User: A phenylalanine juts from a helix of protein adenylyltransferase, beside a run of acidic residues, and an antibody Fv is modelled against this site.

The target sequence is: MVENSPVAPSRDTIQFMAILRQNLPEISRKYKVSYLGIFGSYVRGEQGPESDLDILVEFEEAPGFFEYIQLEDYLSEILGVKVDLVMKSALKPAIGKHILEEVVAV

The starting design is: VH: QVQLVQSGAEVKKPGASVKVSCKAFGYTFLYYNIHWVRQAPGQGLEWVGWIKPSSGLTNYAQKFQGRVTMTRDTSISTAYMELSRLRSDDTAVYYCARFSAVLLALDIWGQGTMVTVSS VL: DIQMTQSPSSVSASVGDRVTIACRASESIGDYLNWYQQRPGKAPQLLIYAASTLQSGVPSRFSGSGSGTDFTLTINSLQPEDFATYYCQQMNNNVITFGGGTKLEIK

How do the two meet?

Model: Target F66 lies against H:W50, H:N59 and L:N94, while heavy-chain loops cover the acidic E72, D73 and E77. H: and L: mark the antibody's heavy and light chains, unprefixed residues belong to the target, and numbering is sequential along each chain. All structures and binding outcomes here come from computation, not measurement. Each variant is built on, and compared with, the best design so far, called the reference.

User: H:K52, in CDR-H2, forms salt bridges with E72 and D73. What does H:K52A do?

Model: It is predicted to be strongly deleterious, and the antibody cannot be placed reliably on the target. Alanine has neither the reach nor the charge to pair with two carboxylates, which probably explains the loss.

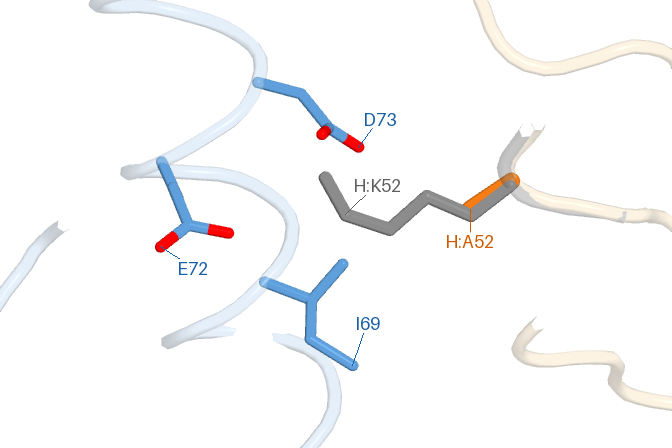
H:K52A is laid onto the reference pose near I69, E72 and D73, with the old side chain gray, the new one orange and target residues blue. Only one of the repeated predictions is pictured each time, with dashes for its possible hydrogen bonds; some don't hold up in repeat predictions, and the text doesn't count them.

User: H:A101, in CDR-H3, rests against D73 and Y74, and its backbone hydrogen-bonds to E77. How does H:A101W fare?

Model: It ranks far lower, with no trustworthy binding mode. The loop runs close to the target helix here, so an indole ring likely has too little room.

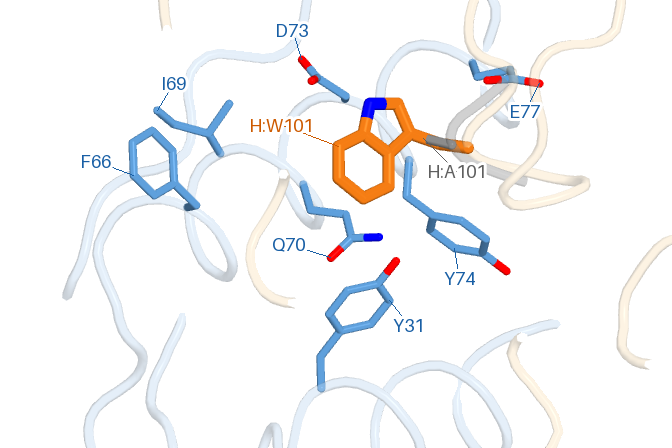
H:A101W is overlaid on the reference pose among Q70, D73, Y74 and E77.

User: And H:A101K, beside those same acidic residues?

Model: The predicted effect is strongly negative, and the pose is again uncertain. Even a complementary charge does not compensate, which suggests that size is the constraint. Alanine stays.

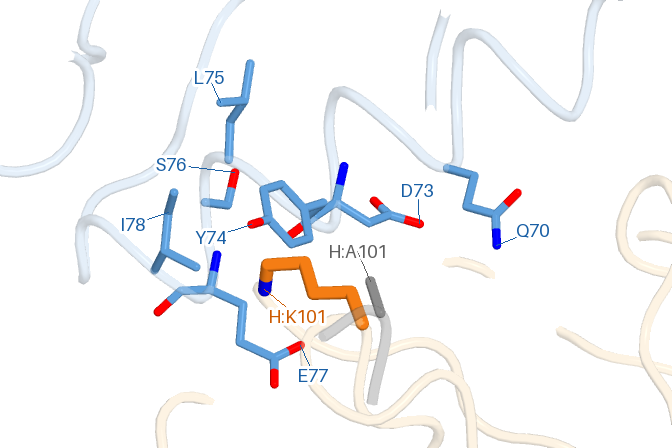
H:A101K is superimposed on the reference pose beside D73, Y74 and E77.

User: H:L104, further along CDR-H3, leans on K30. What about H:L104Y?

Model: This variant comes out far behind in the prediction. There is no dependable structure to explain why, though the hydroxyl at the tip of a rigid ring may be hard to accommodate.

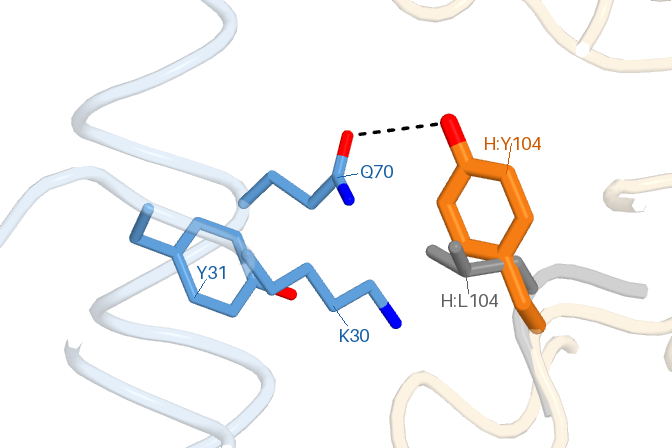
H:L104Y is shown with target K30, Y31 and Q70.

User: L:N94, in CDR-L3, contacts F66. What happens with L:N94M?

Model: It is predicted to be beneficial and becomes the reference. Methionine keeps the contact with F66 and extends to I69 and Q70, while neighbouring L:N93 now meets F66 too. A longer, flexible, nonpolar side chain probably covers this hydrophobic patch better than a short amide.

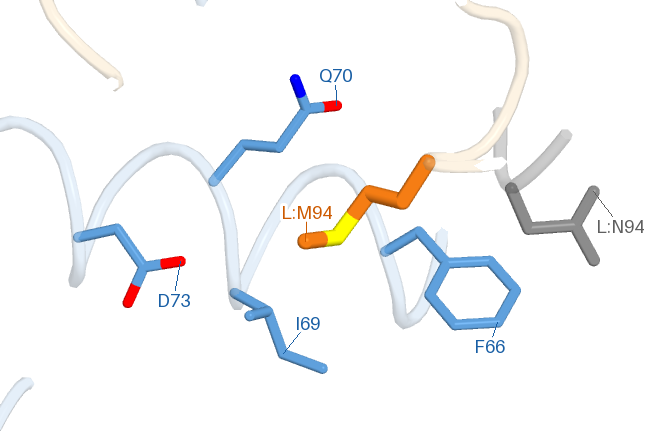
L:N94M is shown with F66, I69, Q70 and D73.

User: H:V102, in CDR-H3, sits against Y74 and E77, with a backbone hydrogen bond to E77. How does H:V102Y compare?

Model: It is predicted to be severely damaging, and no reliable complex emerges. The large ring may push the loop away from the helix.

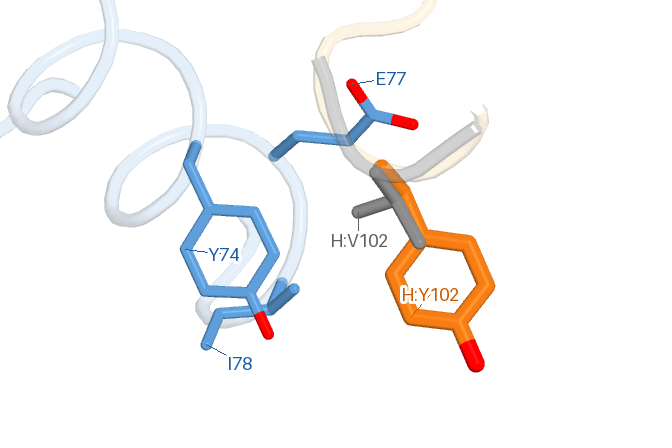
H:V102Y appears beside Y74, E77 and I78.

User: What if the same valine shrinks, as in H:V102A?

Model: That ranks lower, so valine stays. Alanine retains both neighbours and the backbone hydrogen bond, although elsewhere H:N59 loses touch with F66. A lone methyl group plausibly fills the space against Y74 less completely than a branched side chain.

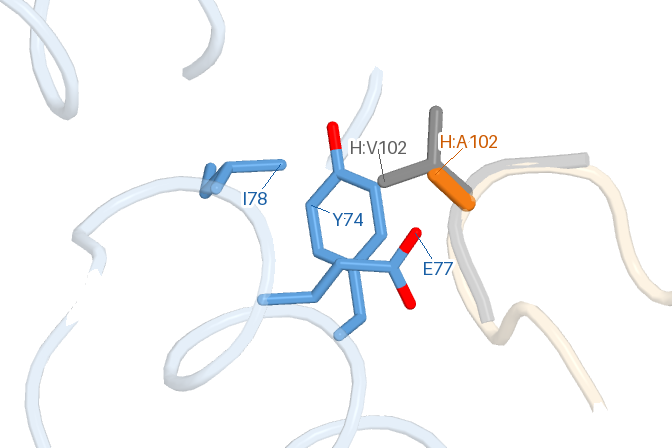
H:V102A appears beside Y74, E77 and I78.

User: L:Y32, in CDR-L1, only grazes K30. What does L:Y32E give?

Model: The predicted effect is positive, and the substitution is carried forward with L:N94M. Glutamate forms a salt bridge with K30. An acid suits a neighbouring lysine, but the gain could also come from removing a bulky ring that makes little contact.

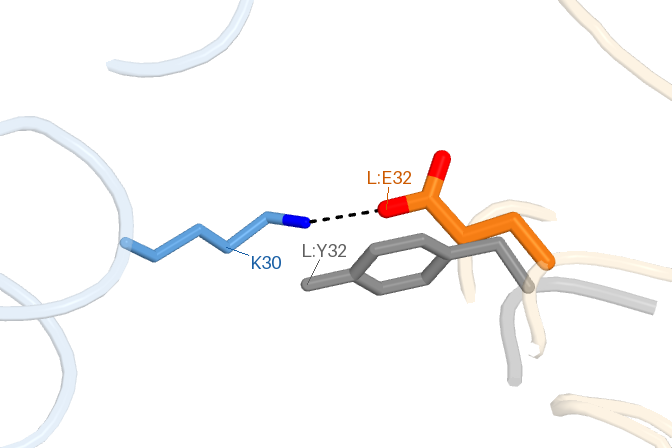
L:Y32E is drawn with K30.

User: H:Y31, in CDR-H1, lies on G80 and V81 and hydrogen-bonds to the G80 backbone. What about H:Y31I?

Model: It comes out ahead in the prediction and joins the reference. Isoleucine gives up the hydrogen bond but keeps G80 and V81 and adds S76 and E77. Its compact, branched shape seems to fit better where the target helix turns into a loop.

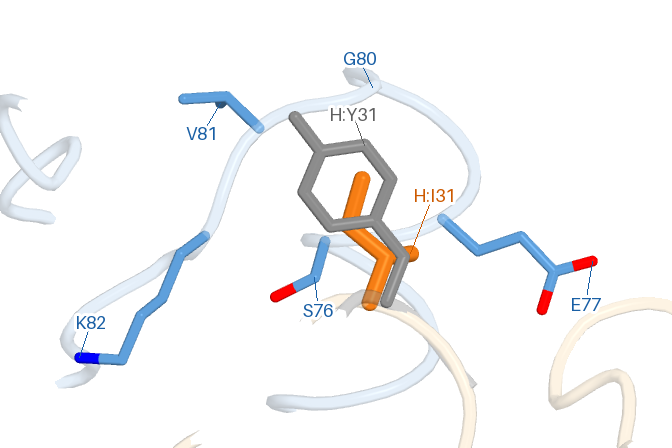
H:Y31I is drawn with S76, E77, G80, V81 and K82.

User: H:S100, in CDR-H3, hydrogen-bonds to E77. How does H:S100H do?

Model: It ranks far lower. Histidine still hydrogen-bonds to E77 and also presses against it, while H:A101 gains side contact with E77 and loses Y74. The larger residue may shift the loop out of its seat, so preserving a hydrogen bond is not enough.

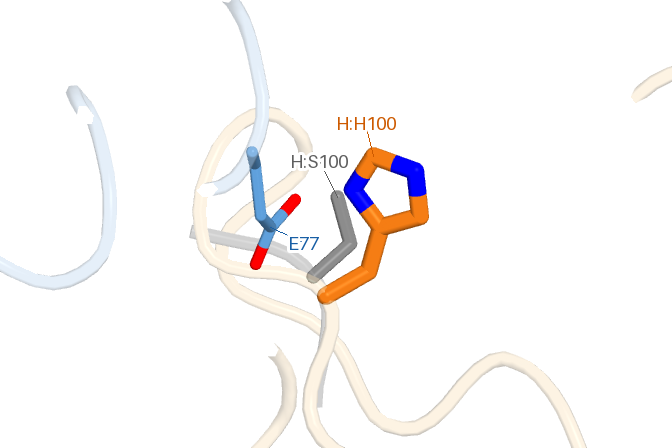
H:S100H is shown next to E77.

User: L:E32 now pairs with K30. What follows from L:E32N?

Model: The substitution is predicted to be neutral, and the reference keeps glutamate. Asparagine makes no lasting contact with the target, so the salt bridge appears dispensable. The earlier gain here may owe more to losing tyrosine than to adding charge.

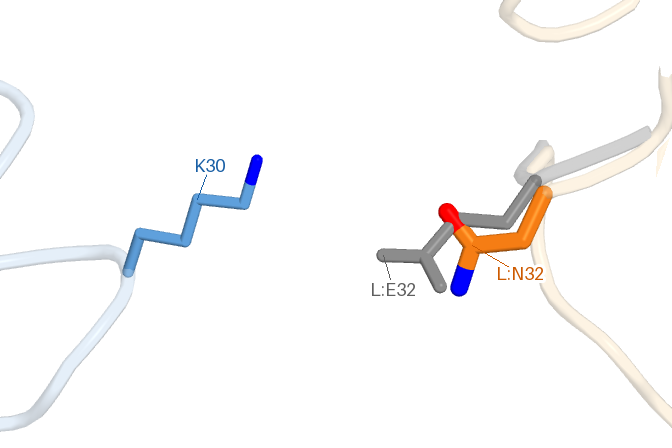
L:E32N is shown next to K30.

User: In this reference, H:L104 just brushes K30 and Q70. What does H:L104F do?

Model: It ranks about level, so leucine remains. Phenylalanine settles against Q70 with no evident benefit. Since this ring is accepted, tyrosine's hydroxyl is a likelier problem than its bulk, although that variant is built on an earlier reference.

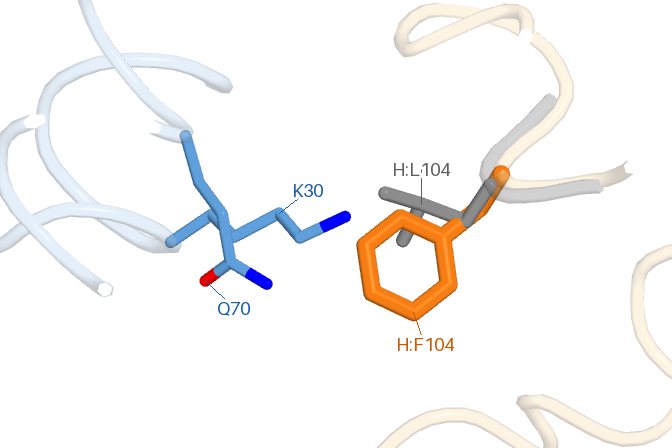
H:L104F is pictured with K30 and Q70.

User: H:L30, in CDR-H1, has only a glancing contact with K82. And H:L30T?

Model: It is predicted to be tolerated, with no gain to carry forward. Threonine has no consistent partner on the target, suggesting that this peripheral position contributes little.

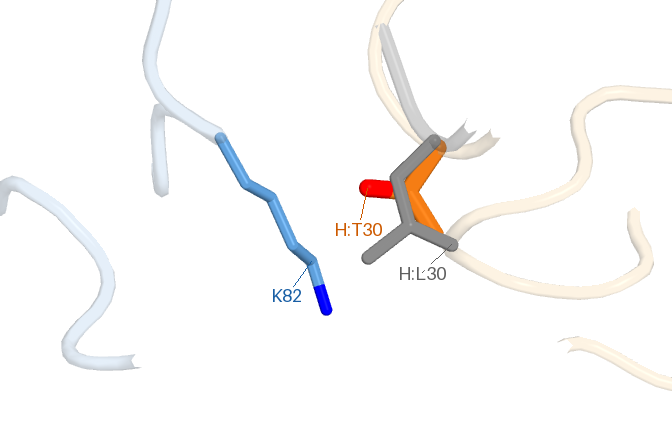
H:L30T is pictured with K82.

User: H:L57, in CDR-H2, lies against F65 and I69. How does H:L57Y turn out?

Model: It comes out roughly even in the prediction and is not adopted. Tyrosine keeps F65 but drops I69, and H:N59 loses F66. The contacts alone do not explain why those losses cost so little.

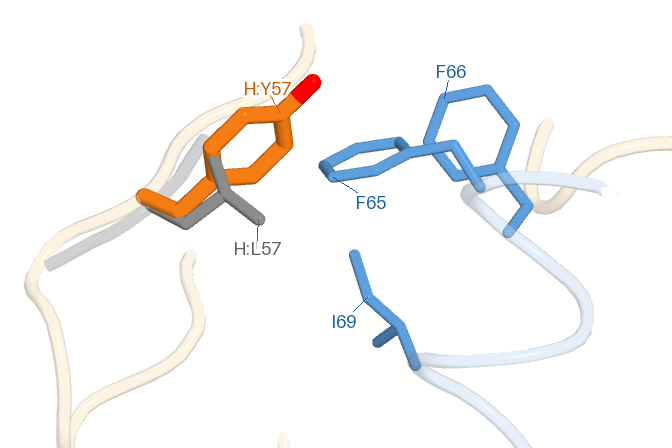
H:L57Y appears with F65, F66 and I69.

User: Back at H:V102, against Y74 and E77, what about H:V102I?

Model: The predicted effect is negligible, and valine is retained. Isoleucine preserves the existing contacts, including the backbone hydrogen bond, and also reaches I78. Taken with alanine and tyrosine, this points to a preference for a medium-sized, branched hydrophobic residue.

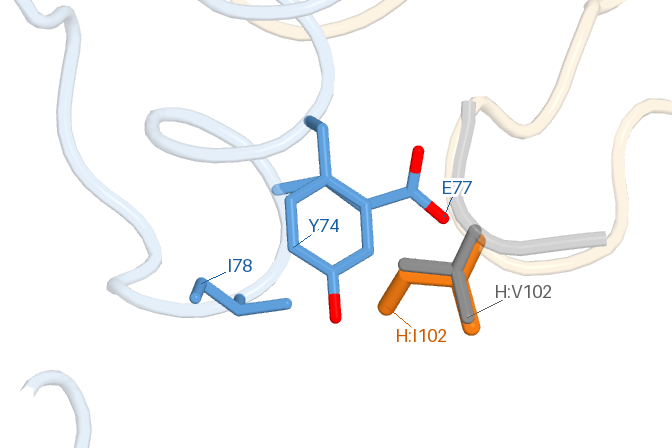
H:V102I appears beside Y74, E77 and I78.

User: H:L104 still skims K30 and Q70. What does H:L104Q change?

Model: It is predicted to be neutral, leaving the reference as it is. Glutamine touches the same two residues just as lightly, so the position apparently does not need a hydrophobic side chain.

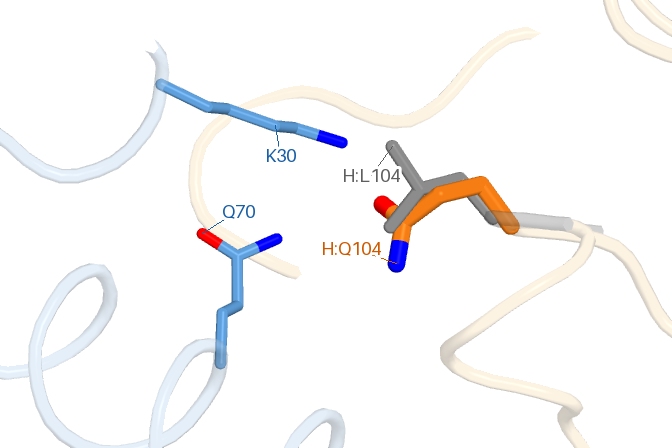
H:L104Q is drawn with K30 and Q70.

User: H:Y32, in CDR-H1, rests on E77. How does H:Y32K compare?

Model: It ranks about the same, and tyrosine stays. Lysine lies along E77 and adds a salt bridge to it, but H:I31 loses its contact with that residue. The two changes may offset each other, or the ion pair may barely repay the cost of shedding water.

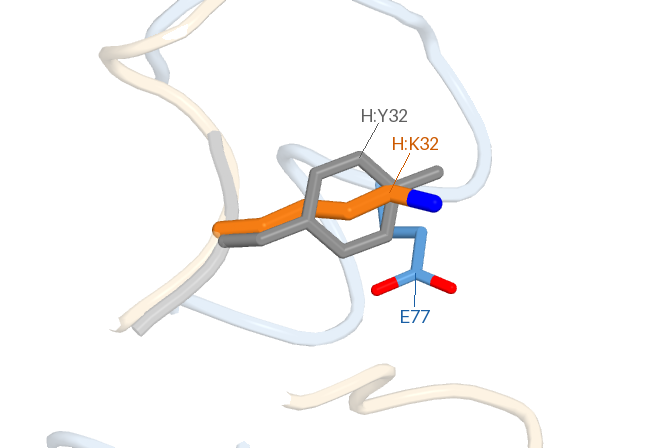
H:Y32K is drawn with E77.

User: Which design is best overall?

Model: The one combining L:N94M, L:Y32E and H:Y31I. It ranks far higher than the start, and its interface is predicted with confidence.

Its sequence is: VH: QVQLVQSGAEVKKPGASVKVSCKAFGYTFLIYNIHWVRQAPGQGLEWVGWIKPSSGLTNYAQKFQGRVTMTRDTSISTAYMELSRLRSDDTAVYYCARFSAVLLALDIWGQGTMVTVSS VL: DIQMTQSPSSVSASVGDRVTIACRASESIGDELNWYQQRPGKAPQLLIYAASTLQSGVPSRFSGSGSGTDFTLTINSLQPEDFATYYCQQMNNMVITFGGGTKLEIK

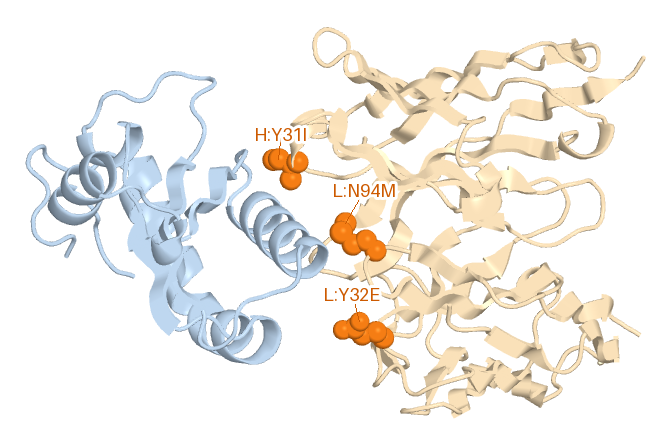
The whole final complex shows the target in pale blue and the binder in pale orange, with side chains that differ from the start as orange spheres.

User: What does this target want from a binder?

Model: The predictions favor a close fit along the acidic helix. That means a long, positive side chain at H:52 for E72 and D73, small residues at H:100 and H:101 where CDR-H3 hydrogen-bonds to E77, and valine or isoleucine at H:102 against Y74.

On either side, they favor nonpolar packing: methionine at L:94 over F66 and I69, and isoleucine at H:31 at the end of the helix. H:N33 also hydrogen-bonds to D73, and H:W50 and H:N59 flank F66, though no variant replaces them. At L:32, glutamate or asparagine appears preferable to tyrosine, while H:30, H:32 and H:57 each accept the one alternative examined.

The predictions argue against removing the lysine at H:52, putting bulky residues at H:100 through H:102, trimming H:102 to alanine, or placing tyrosine at the otherwise tolerant H:104. An extra contact or salt bridge does not by itself improve predicted binding.